The target is a MobA-like NTP transferase domain-containing protein from Rhodobacterales, and the sequence shown may be a single domain of it. The binding site spans two of its strands and the helices and loops around them.

Target sequence: MRGGDKCLELVGGVPLLRVLVDRAAAIGWDVAVTLRPGSERRQHLDTSTTRVVEVSDADAGMAASFRALSGIEGPLMVCLGDMPEIETADMETLIAAYDGTAPVRATAQDGTPGQPVIFPPGLVAAMARLEGDKGAQGLLKAHPPRLVPLPGQRAITDLDTPEAWSEWRARTGIRN

Starting 76-residue minibinder: MSEFNLSPKEWKEKKKENPEPVFLVLAVVRDASGEPLGYKVVKIFAESLEAAKKLLEENGLELVRNLNGSPFAIIA

Co-folded model of the target and the binder:
Amino acid sequence: MRGGDKCLELVGGVPLLRVLVDRAAAIGWDVAVTLRPGSERRQHLDTSTTRVVEVSDADAGMAASFRALSGIEGPLMVCLGDMPEIETADMETLIAAYDGTAPVRATAQDGTPGQPVIFPPGLVAAMARLEGDKGAQGLLKAHPPRLVPLPGQRAITDLDTPEAWSEWRARTGIRN
Amino acid sequence: MSEFNLSPKEWKEKKKENPEPVFLVLAVVRDASGEPLGYKVVKIFAESLEAAKKLLEENGLELVRNLNGSPFAIIA
């Protein structure tokens, strides 16, 4: 696989991970990025302004990344690193819906649950006990989120193969 | 002395130099019946949260929540 890293695919000349970091930073919240130790992705971040949280479990499904975030105090918005259509305005829409009690979860326009998700502080702390490969699904089942529709399919559009990227570029016209 | 609706770059620079006077807030615009027309995250440099609230009101916005200290994470 050429390059092999979906989070480093270029969006208008900039690696996707950096694009997403910049979109989040535009809100003004502190931004953290989970990375495996030694990840090439680190070189594309400004670590003076972006906190790197290393996740070392080679058998980790998503739970290991959530466990690594469990020490963060306060509410936490979580987004995946392979979703090029999530914009700063979408993050602001979720913030507006978050009242401090229930989680808030973005959906596609038809209601299909996706990302990002805002977790209240108690649920961030509970991430320390997550296991397996389902990420935070159990927490969200036990603590039903307020669902917030975003336009189109952006909340569920993750590009994890070269074919998905090619189709996305053809559909959107966005060059590398 | 006070600066309303800082750009992300301006806010980041002000936060580095003056951590306490910088506020990140959720604000709302309402119609005549009191229903929300829209929400906006606003970056403000002001002497206090009360001064920031006054700047919002001068710009037709109502303070909903102070957002300072909230983090964001990307799982990459």
């Amino acid at each position: 696989m050429r390059g092999g890293d979906k989070c480093l695919e270029l969006v208008g000349g900039v690696p996707l991970l950096r694009v997403l970091v910049d979109r989040a930073a535009a809100i003004g919240w502190d931004v953290a990025v989970t990375l495996r130790p030694g990840s090439e992705r680190r070189q594309h971040l400004d670590t003076s302004t972006t906190r790197v949280v290393e996740v070392s479990d080679a058998d980790a499904g998503m739970a290991a990344s959530f466990r690594a975030l469990s020490g963060i105090e306060g509410p936490l918005m979580v987004c995946l690193g392979d979703m090029p259509e999530i914009e700063t305005a979408d993050m602001e829409t979720l913030i507006a819906a978050y009242d401090g009690t229930a989680p808030v979860r973005a959906t596609a326009q038809d209601g299909t649950p996706g990302q990002p998700v805002i977790f209240p502080p108690g649920l961030v702390a509970a991430m320390a006990r997550l296991e397996g490969d389902k990420g935070a699904q159990g927490l969200l089942k036990a603590h039903p989120p307020r669902l917030v529709p975003l336009p189109g399919q952006r909340a569920i559009t993750d590009l994890d193969t070269p074919e998905a990227w090619s189709e996305w570029r053809a559909r959107t016209g966005i060059r590398n | 002395m006070s600066e309303f609706n800082l750009s992300p770059k301006e806010w980041k620079e002000k936060k580095k130099e003056n951590p306490e006077p910088v506020f990140l807030v959720l604000a709302v615009v309402r119609d005549a019946s009191g229903e929300p027309l829209g929400y906006k995250v606003v970056k403000i440099f002001a002497e206090s949260l009360e001064a920031a609230k006054k700047l919002l009101e001068e710009n037709g916005l109502e303070l909903v929540r102070n957002l300072n200290g909230s983090p964001f994470a990307i799982i990459a």

All structures and outcomes here are computed, and none is measured. The binder's last strand initially makes backbone hydrogen bonds to target Ala32, Met77 and Cys79, while its other strands cover target Ile27 to Trp29 and Glu92 to Ala96. Each mutant is made from and compared with the baseline, the best design up to that point.

## Mutant 1

P71Y is predicted to be beneficial. Binder Pro71, in the last strand, only grazes the target. Tyr71 packs against target Asp30 and Ile72 and forms backbone hydrogen bonds with Pro75 and Met77, while binder Ser70 gains one with target Asp30. Proline has no amide hydrogen to donate, so replacing it probably lets the strand pair more fully. This mutant becomes the baseline.

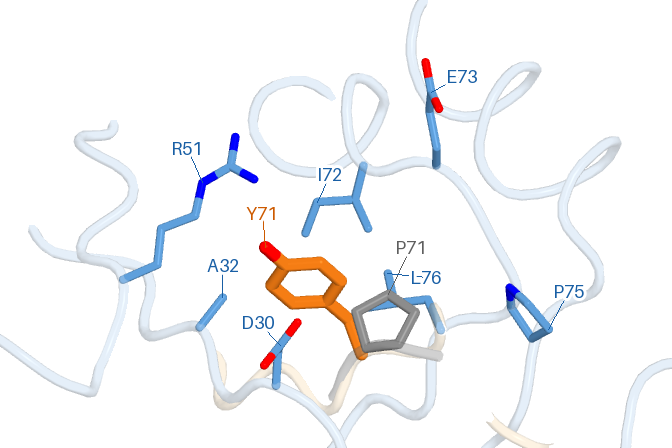
P71Y near target Asp30, Ile72 and Pro75, with the old side chain in gray, the new one in orange and target residues in blue. In every panel, a dashed line is a polar contact in that particular model; the discussion ignores those that don't recur across predictions.

## Mutant 2

R65K is predicted to be deleterious. Binder Arg65, in the third strand, lies against target Tyr98 and Asp99, whereas the lysine version cannot be placed reliably on the target. Positive charge alone is evidently insufficient here, and the baseline stays.

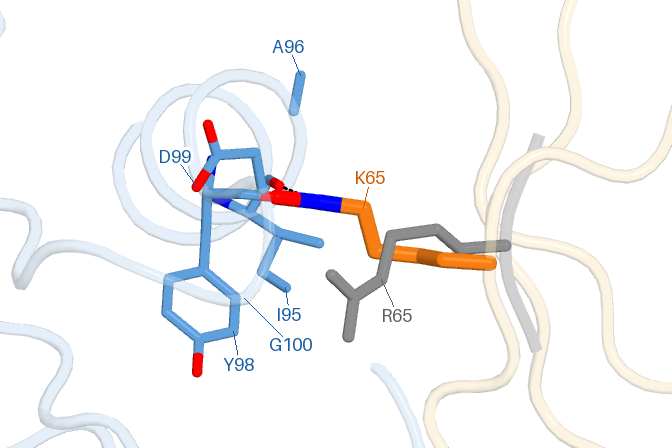
R65K beside target Tyr98 and Asp99.

## Mutant 3

The prediction for L24I+L26F, both in the first strand, is deleterious. Binder Leu24 touches target Gly28 and Trp29, but Ile24 reaches only Gly28. Phe26 meets target Ala96 just as leucine does, and binder Leu67 loses target Ile95. Altered shape may disturb this shallow packing, though neither mutation can be singled out. Both are dropped.

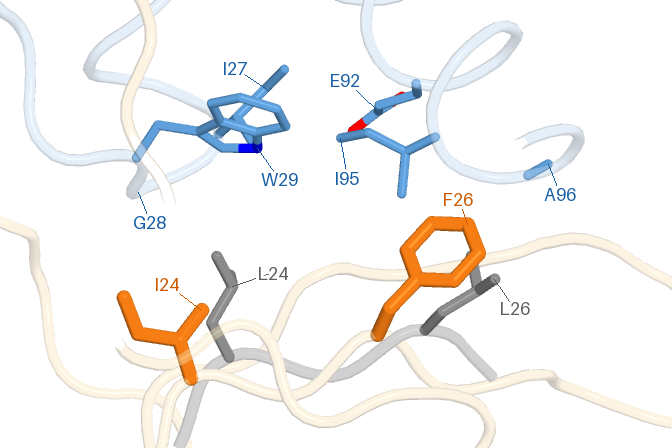
L24I+L26F near target Gly28, Trp29 and Ala96.

## Mutant 4

P8V+Y71P is predicted to be strongly deleterious and is discarded. In the baseline, binder Pro8 in the first helix rests on target Ala26, and Tyr71 pairs with the target backbone. The mutant has no dependable binding mode. Restoring proline plausibly undoes that pairing, although Val8 may contribute too.

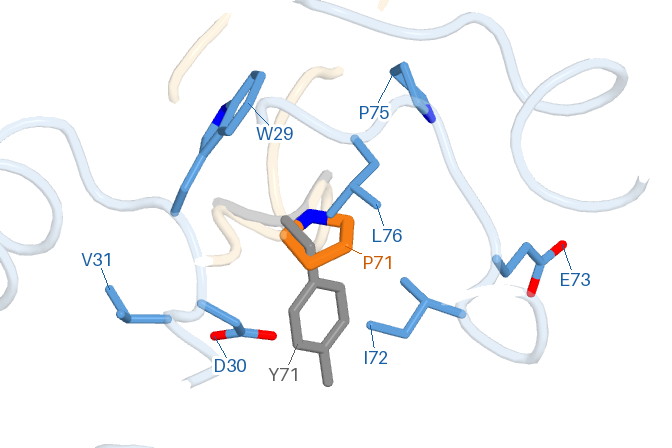
Y71P among target Asp30, Ile72 and Pro75.

## Mutant 5

S70D+A76I comes out neutral in the prediction. In the loop before the binder's last strand, Asp70 keeps target Trp29 and adds Pro75, but lacks serine's backbone bond to Asp30. At the binder's C-terminus, Ile76 retains a hydrogen bond to target Thr34 and packing on Arg41, yet loses alanine's contact with Leu17 and hydrogen bond to Arg41. The changes bring no net gain and are not kept.

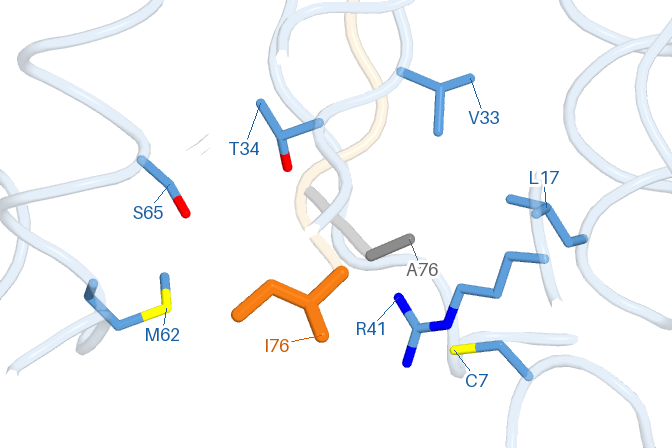
A76I near target Leu17, Thr34 and Arg41.

## Mutant 6

R65M+I74M is predicted to be neutral. Binder Met65 preserves the packing on target Tyr98 and Asp99 and adds Gly100, suggesting that a charge is dispensable, at least in this pairing. Binder Met74 trades target Val21 for Leu17, Val33 and Gly81, keeping Leu20 and the backbone bonds to Ala32 and Thr34. This greasy pocket appears to accommodate a flexible side chain. The baseline is unchanged.

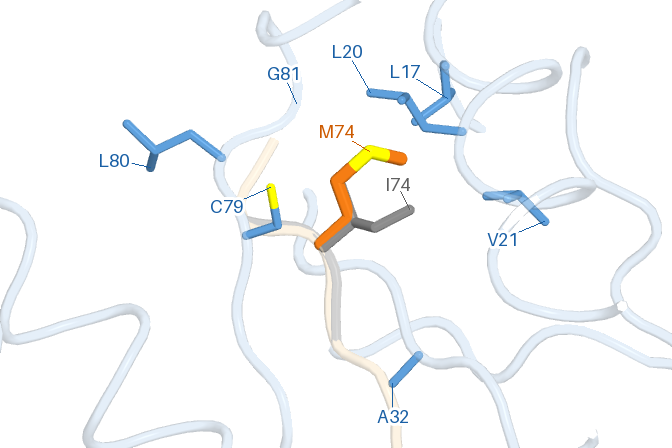
I74M among target Leu17, Leu20, Val21 and Gly81.

## Mutant 7

L67A is predicted to be deleterious and is set aside. Binder Leu67, a loop residue, packs on target Ile95 and hydrogen-bonds through its backbone to Trp29. With alanine, the modelled placement becomes uncertain, probably because a methyl group is too short to cover this hydrophobic patch.

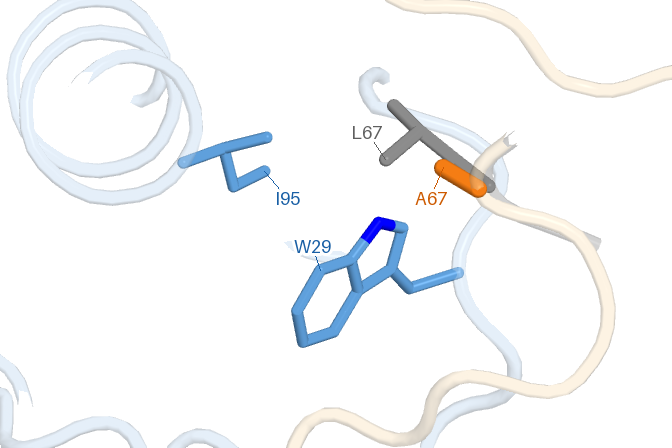
L67A beside target Trp29 and Ile95.

## Mutant 8

For Y39E, the predicted effect is deleterious. Binder Tyr39, in the second strand, lies on target Ala96, which Glu39 hardly reaches. A carboxylate is likely a poor substitute for an aromatic ring over a nonpolar methyl group. Binder Ala76 also loses its backbone pairing with target Thr34, and Tyr39 is retained.

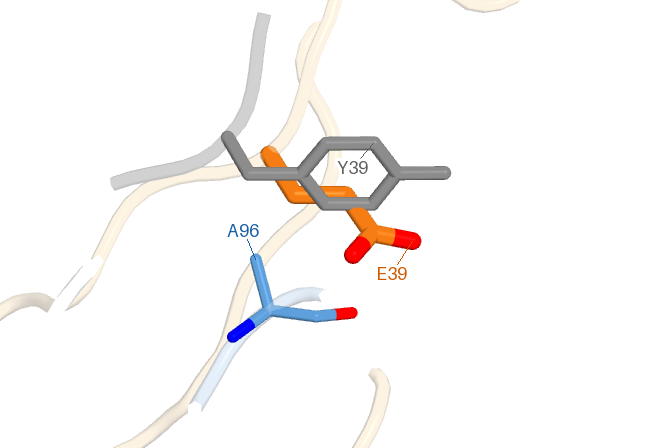
Y39E next to target Ala96.

## Mutant 9

K16Y+F72H is predicted to be strongly deleterious, and no credible complex emerges. Binder Lys16, in the first helix, has no stable target contact, whereas Phe72 in the last strand sits among target Ala24, Met77, Cys79 and Met91. Placing polar histidine in that hydrophobic pocket is the likelier cause, although it is not tested alone. Neither mutation is kept.

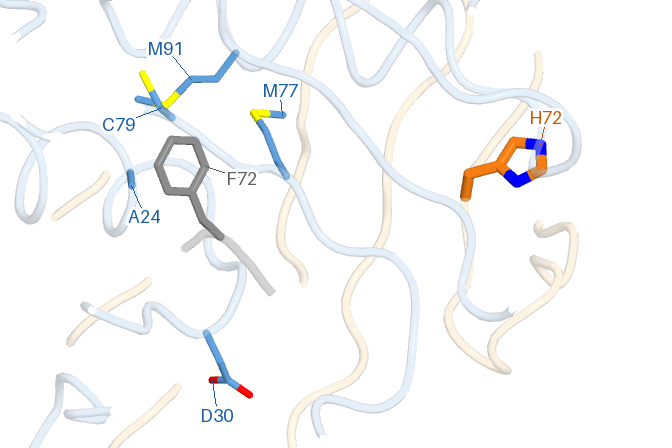
F72H laid onto the baseline's pose, with target Ala24, Met77, Cys79 and Met91.

## Mutant 10

I74V has a neutral predicted effect. Binder Val74 contacts target Leu17 in place of Leu20 and Val21, and the backbone bonds to Ala32 and Thr34 persist. Together with the methionine variant, this suggests that strand pairing matters more here than the exact size of the aliphatic side chain. Ile74 stays.

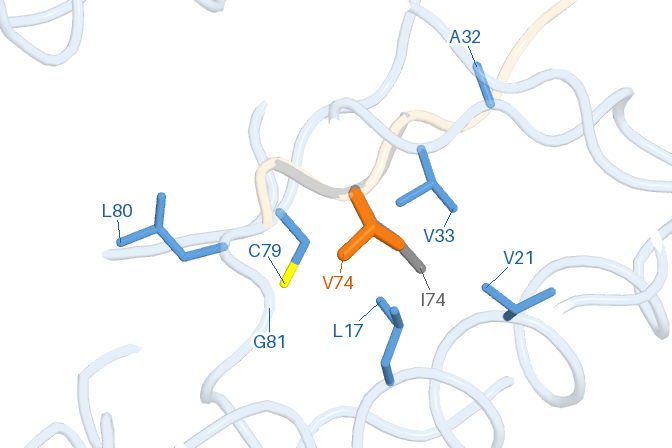
I74V near target Leu17, Val21 and Ala32.

## Mutant 11

W11F+I75M is predicted to be beneficial. In the binder's first helix, Phe11 still packs on target Gly28 but cannot make tryptophan's hydrogen bond to it. Binder Met75 keeps isoleucine's contacts with target Met62, Ser65, Phe66, Leu69 and Val78, losing Leu80, while binder Lys43 gains packing on target Ile27. Methionine's flexibility may suit the pocket, but the contacts do not clearly explain the gain. Both mutations enter the baseline.

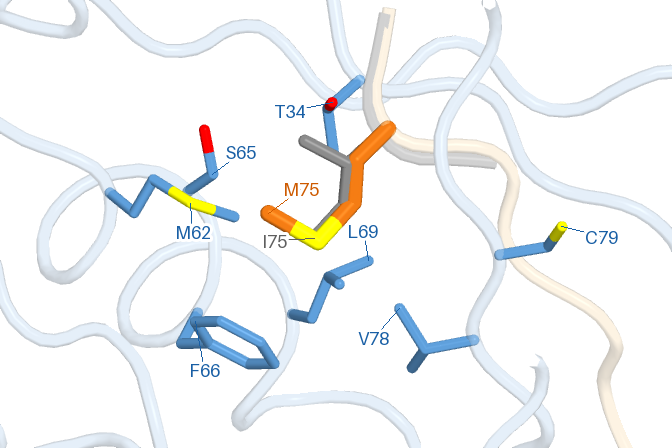
I75M among target Met62, Phe66, Leu69 and Val78.

## Mutant 12

S70L+A76S is predicted to be strongly beneficial. Binder Leu70 packs on target Pro75 and Ile95, and its backbone pairs with Trp29 instead of Asp30. Binder Ser76 keeps alanine's contacts and adds a side-chain hydrogen bond to the backbone of target Thr34. The first helix also adjusts: binder Phe11 moves onto target Trp29, and Lys12 bonds to the backbone of target Thr47, though binder Lys15 loses a salt bridge to target Asp30.

Added nonpolar burial and a well-placed hydroxyl could both help, and their shares cannot be separated. The pair is carried forward.

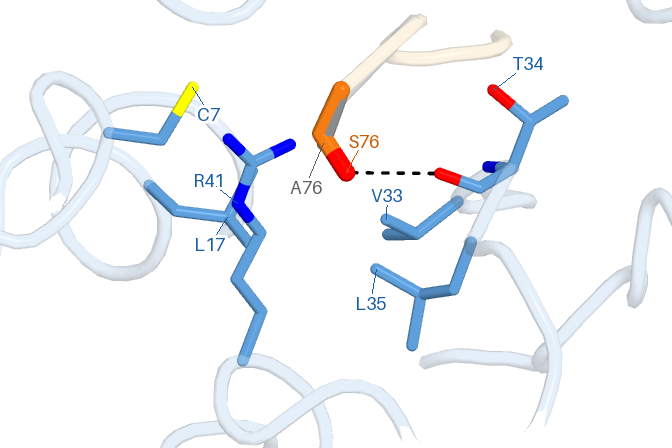
A76S near target Leu17, Thr34 and Arg41.

## Mutant 13

The prediction for L26I+N68V is strongly deleterious. In the baseline, binder Leu26 contacts target Ala96 and the loop residue Asn68 lies on target Trp29. The mutant finds no reliable position, leaving no contacts to interpret. Either new side chain, each branched next to the backbone, could be responsible, and both are discarded.

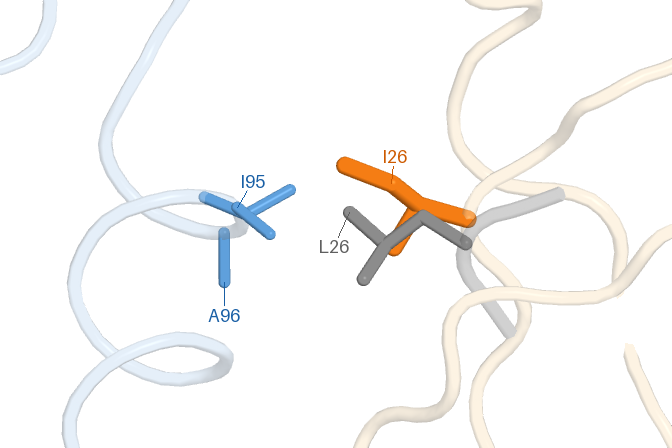
L26I beside target Ile95 and Ala96.

## Mutant 14

L26I alone is predicted to be strongly deleterious. Binder Ile26 only brushes target Ile95, Ala96 and Tyr98, while binder Pro8 loses target Ala25 and binder Lys12 loses target Thr47 and Ser48. This mutation could thus account for the previous result by itself. Leucine's particular shape seems to matter for seating the binder, and it is retained.

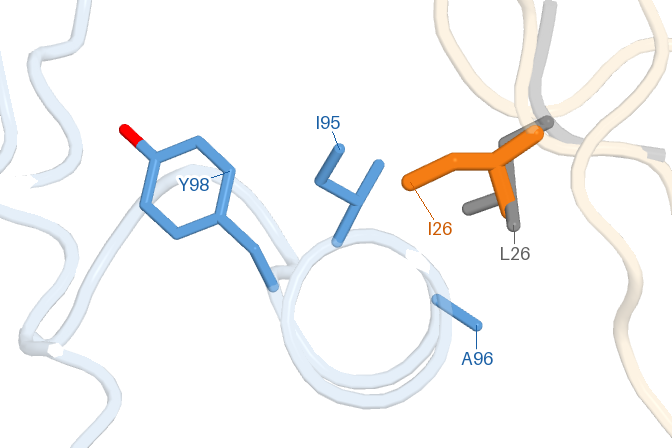
L26I near target Ile95, Ala96 and Tyr98, with the old binder laid onto the new pose.

## Mutant 15

Y39K+K43L, both in the second strand, is predicted to be strongly deleterious. Binder Lys39 still packs on target Ala96 and adds a hydrogen bond to its backbone. Binder Leu43, however, merely touches target Gly28, giving up lysine's packing on Ile27 and its bonds to the Ala25 and Gly28 backbone. The binder's first helix also loses contacts. Removing an amine from backbone carbonyls at a target helix end is a plausible cause, though the loss of Tyr39 may contribute. The baseline stands.

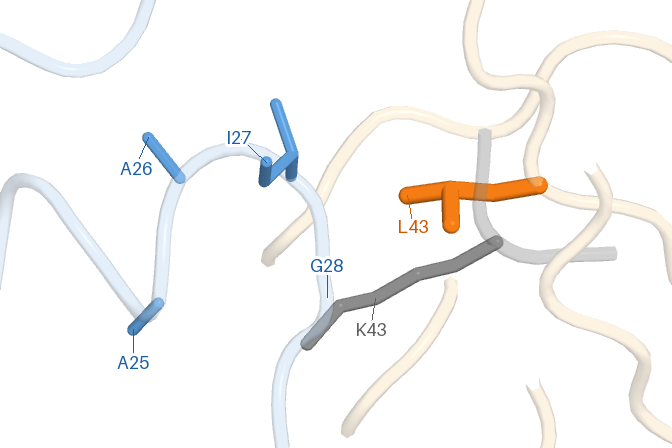
K43L near target Ala25, Ile27 and Gly28.

## Final design

The best design is mutant 12, which carries W11F+S70L+P71Y+I75M+A76S. Its interface is modelled with confidence, and its predicted binding is far better than that of the start.

Final sequence: MSEFNLSPKEFKEKKKENPEPVFLVLAVVRDASGEPLGYKVVKIFAESLEAAKKLLEENGLELVRNLNGLYFAIMS

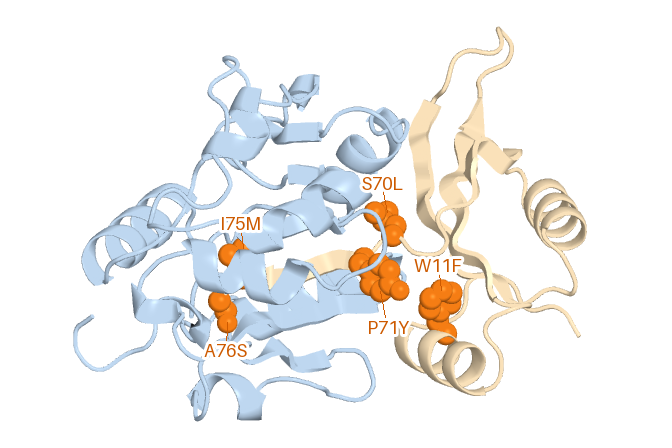
The final complex, with the target in pale blue, the binder in pale orange and side chains that differ from the start as orange spheres.

## What the predictions favor

The predictions favor a binder whose residues 70 to 76 pair with the target backbone on both sides, along Trp29 to Thr34 and Pro75 to Gly81. On the binder, this calls for a residue with an amide hydrogen at 71, such as tyrosine, and nonpolar side chains in the pockets: phenylalanine at 72, isoleucine, valine or methionine at 74, and methionine or isoleucine at 75. Leu70 with Ser76 is favored as a pair, as is Phe11 with Met75.

Around that strand, the predictions favor keeping binder Leu26, Tyr39 and Leu67 over target Ile95 and Ala96, binder Lys43 beside the target's Ala25 and Gly28 backbone, and arginine or possibly methionine at 65. They argue against proline at 71, isoleucine at 26, glutamate at 39, lysine at 65 and alanine at 67. Histidine at 72 and leucine at 43 also appear best avoided, although each is seen only alongside another mutation.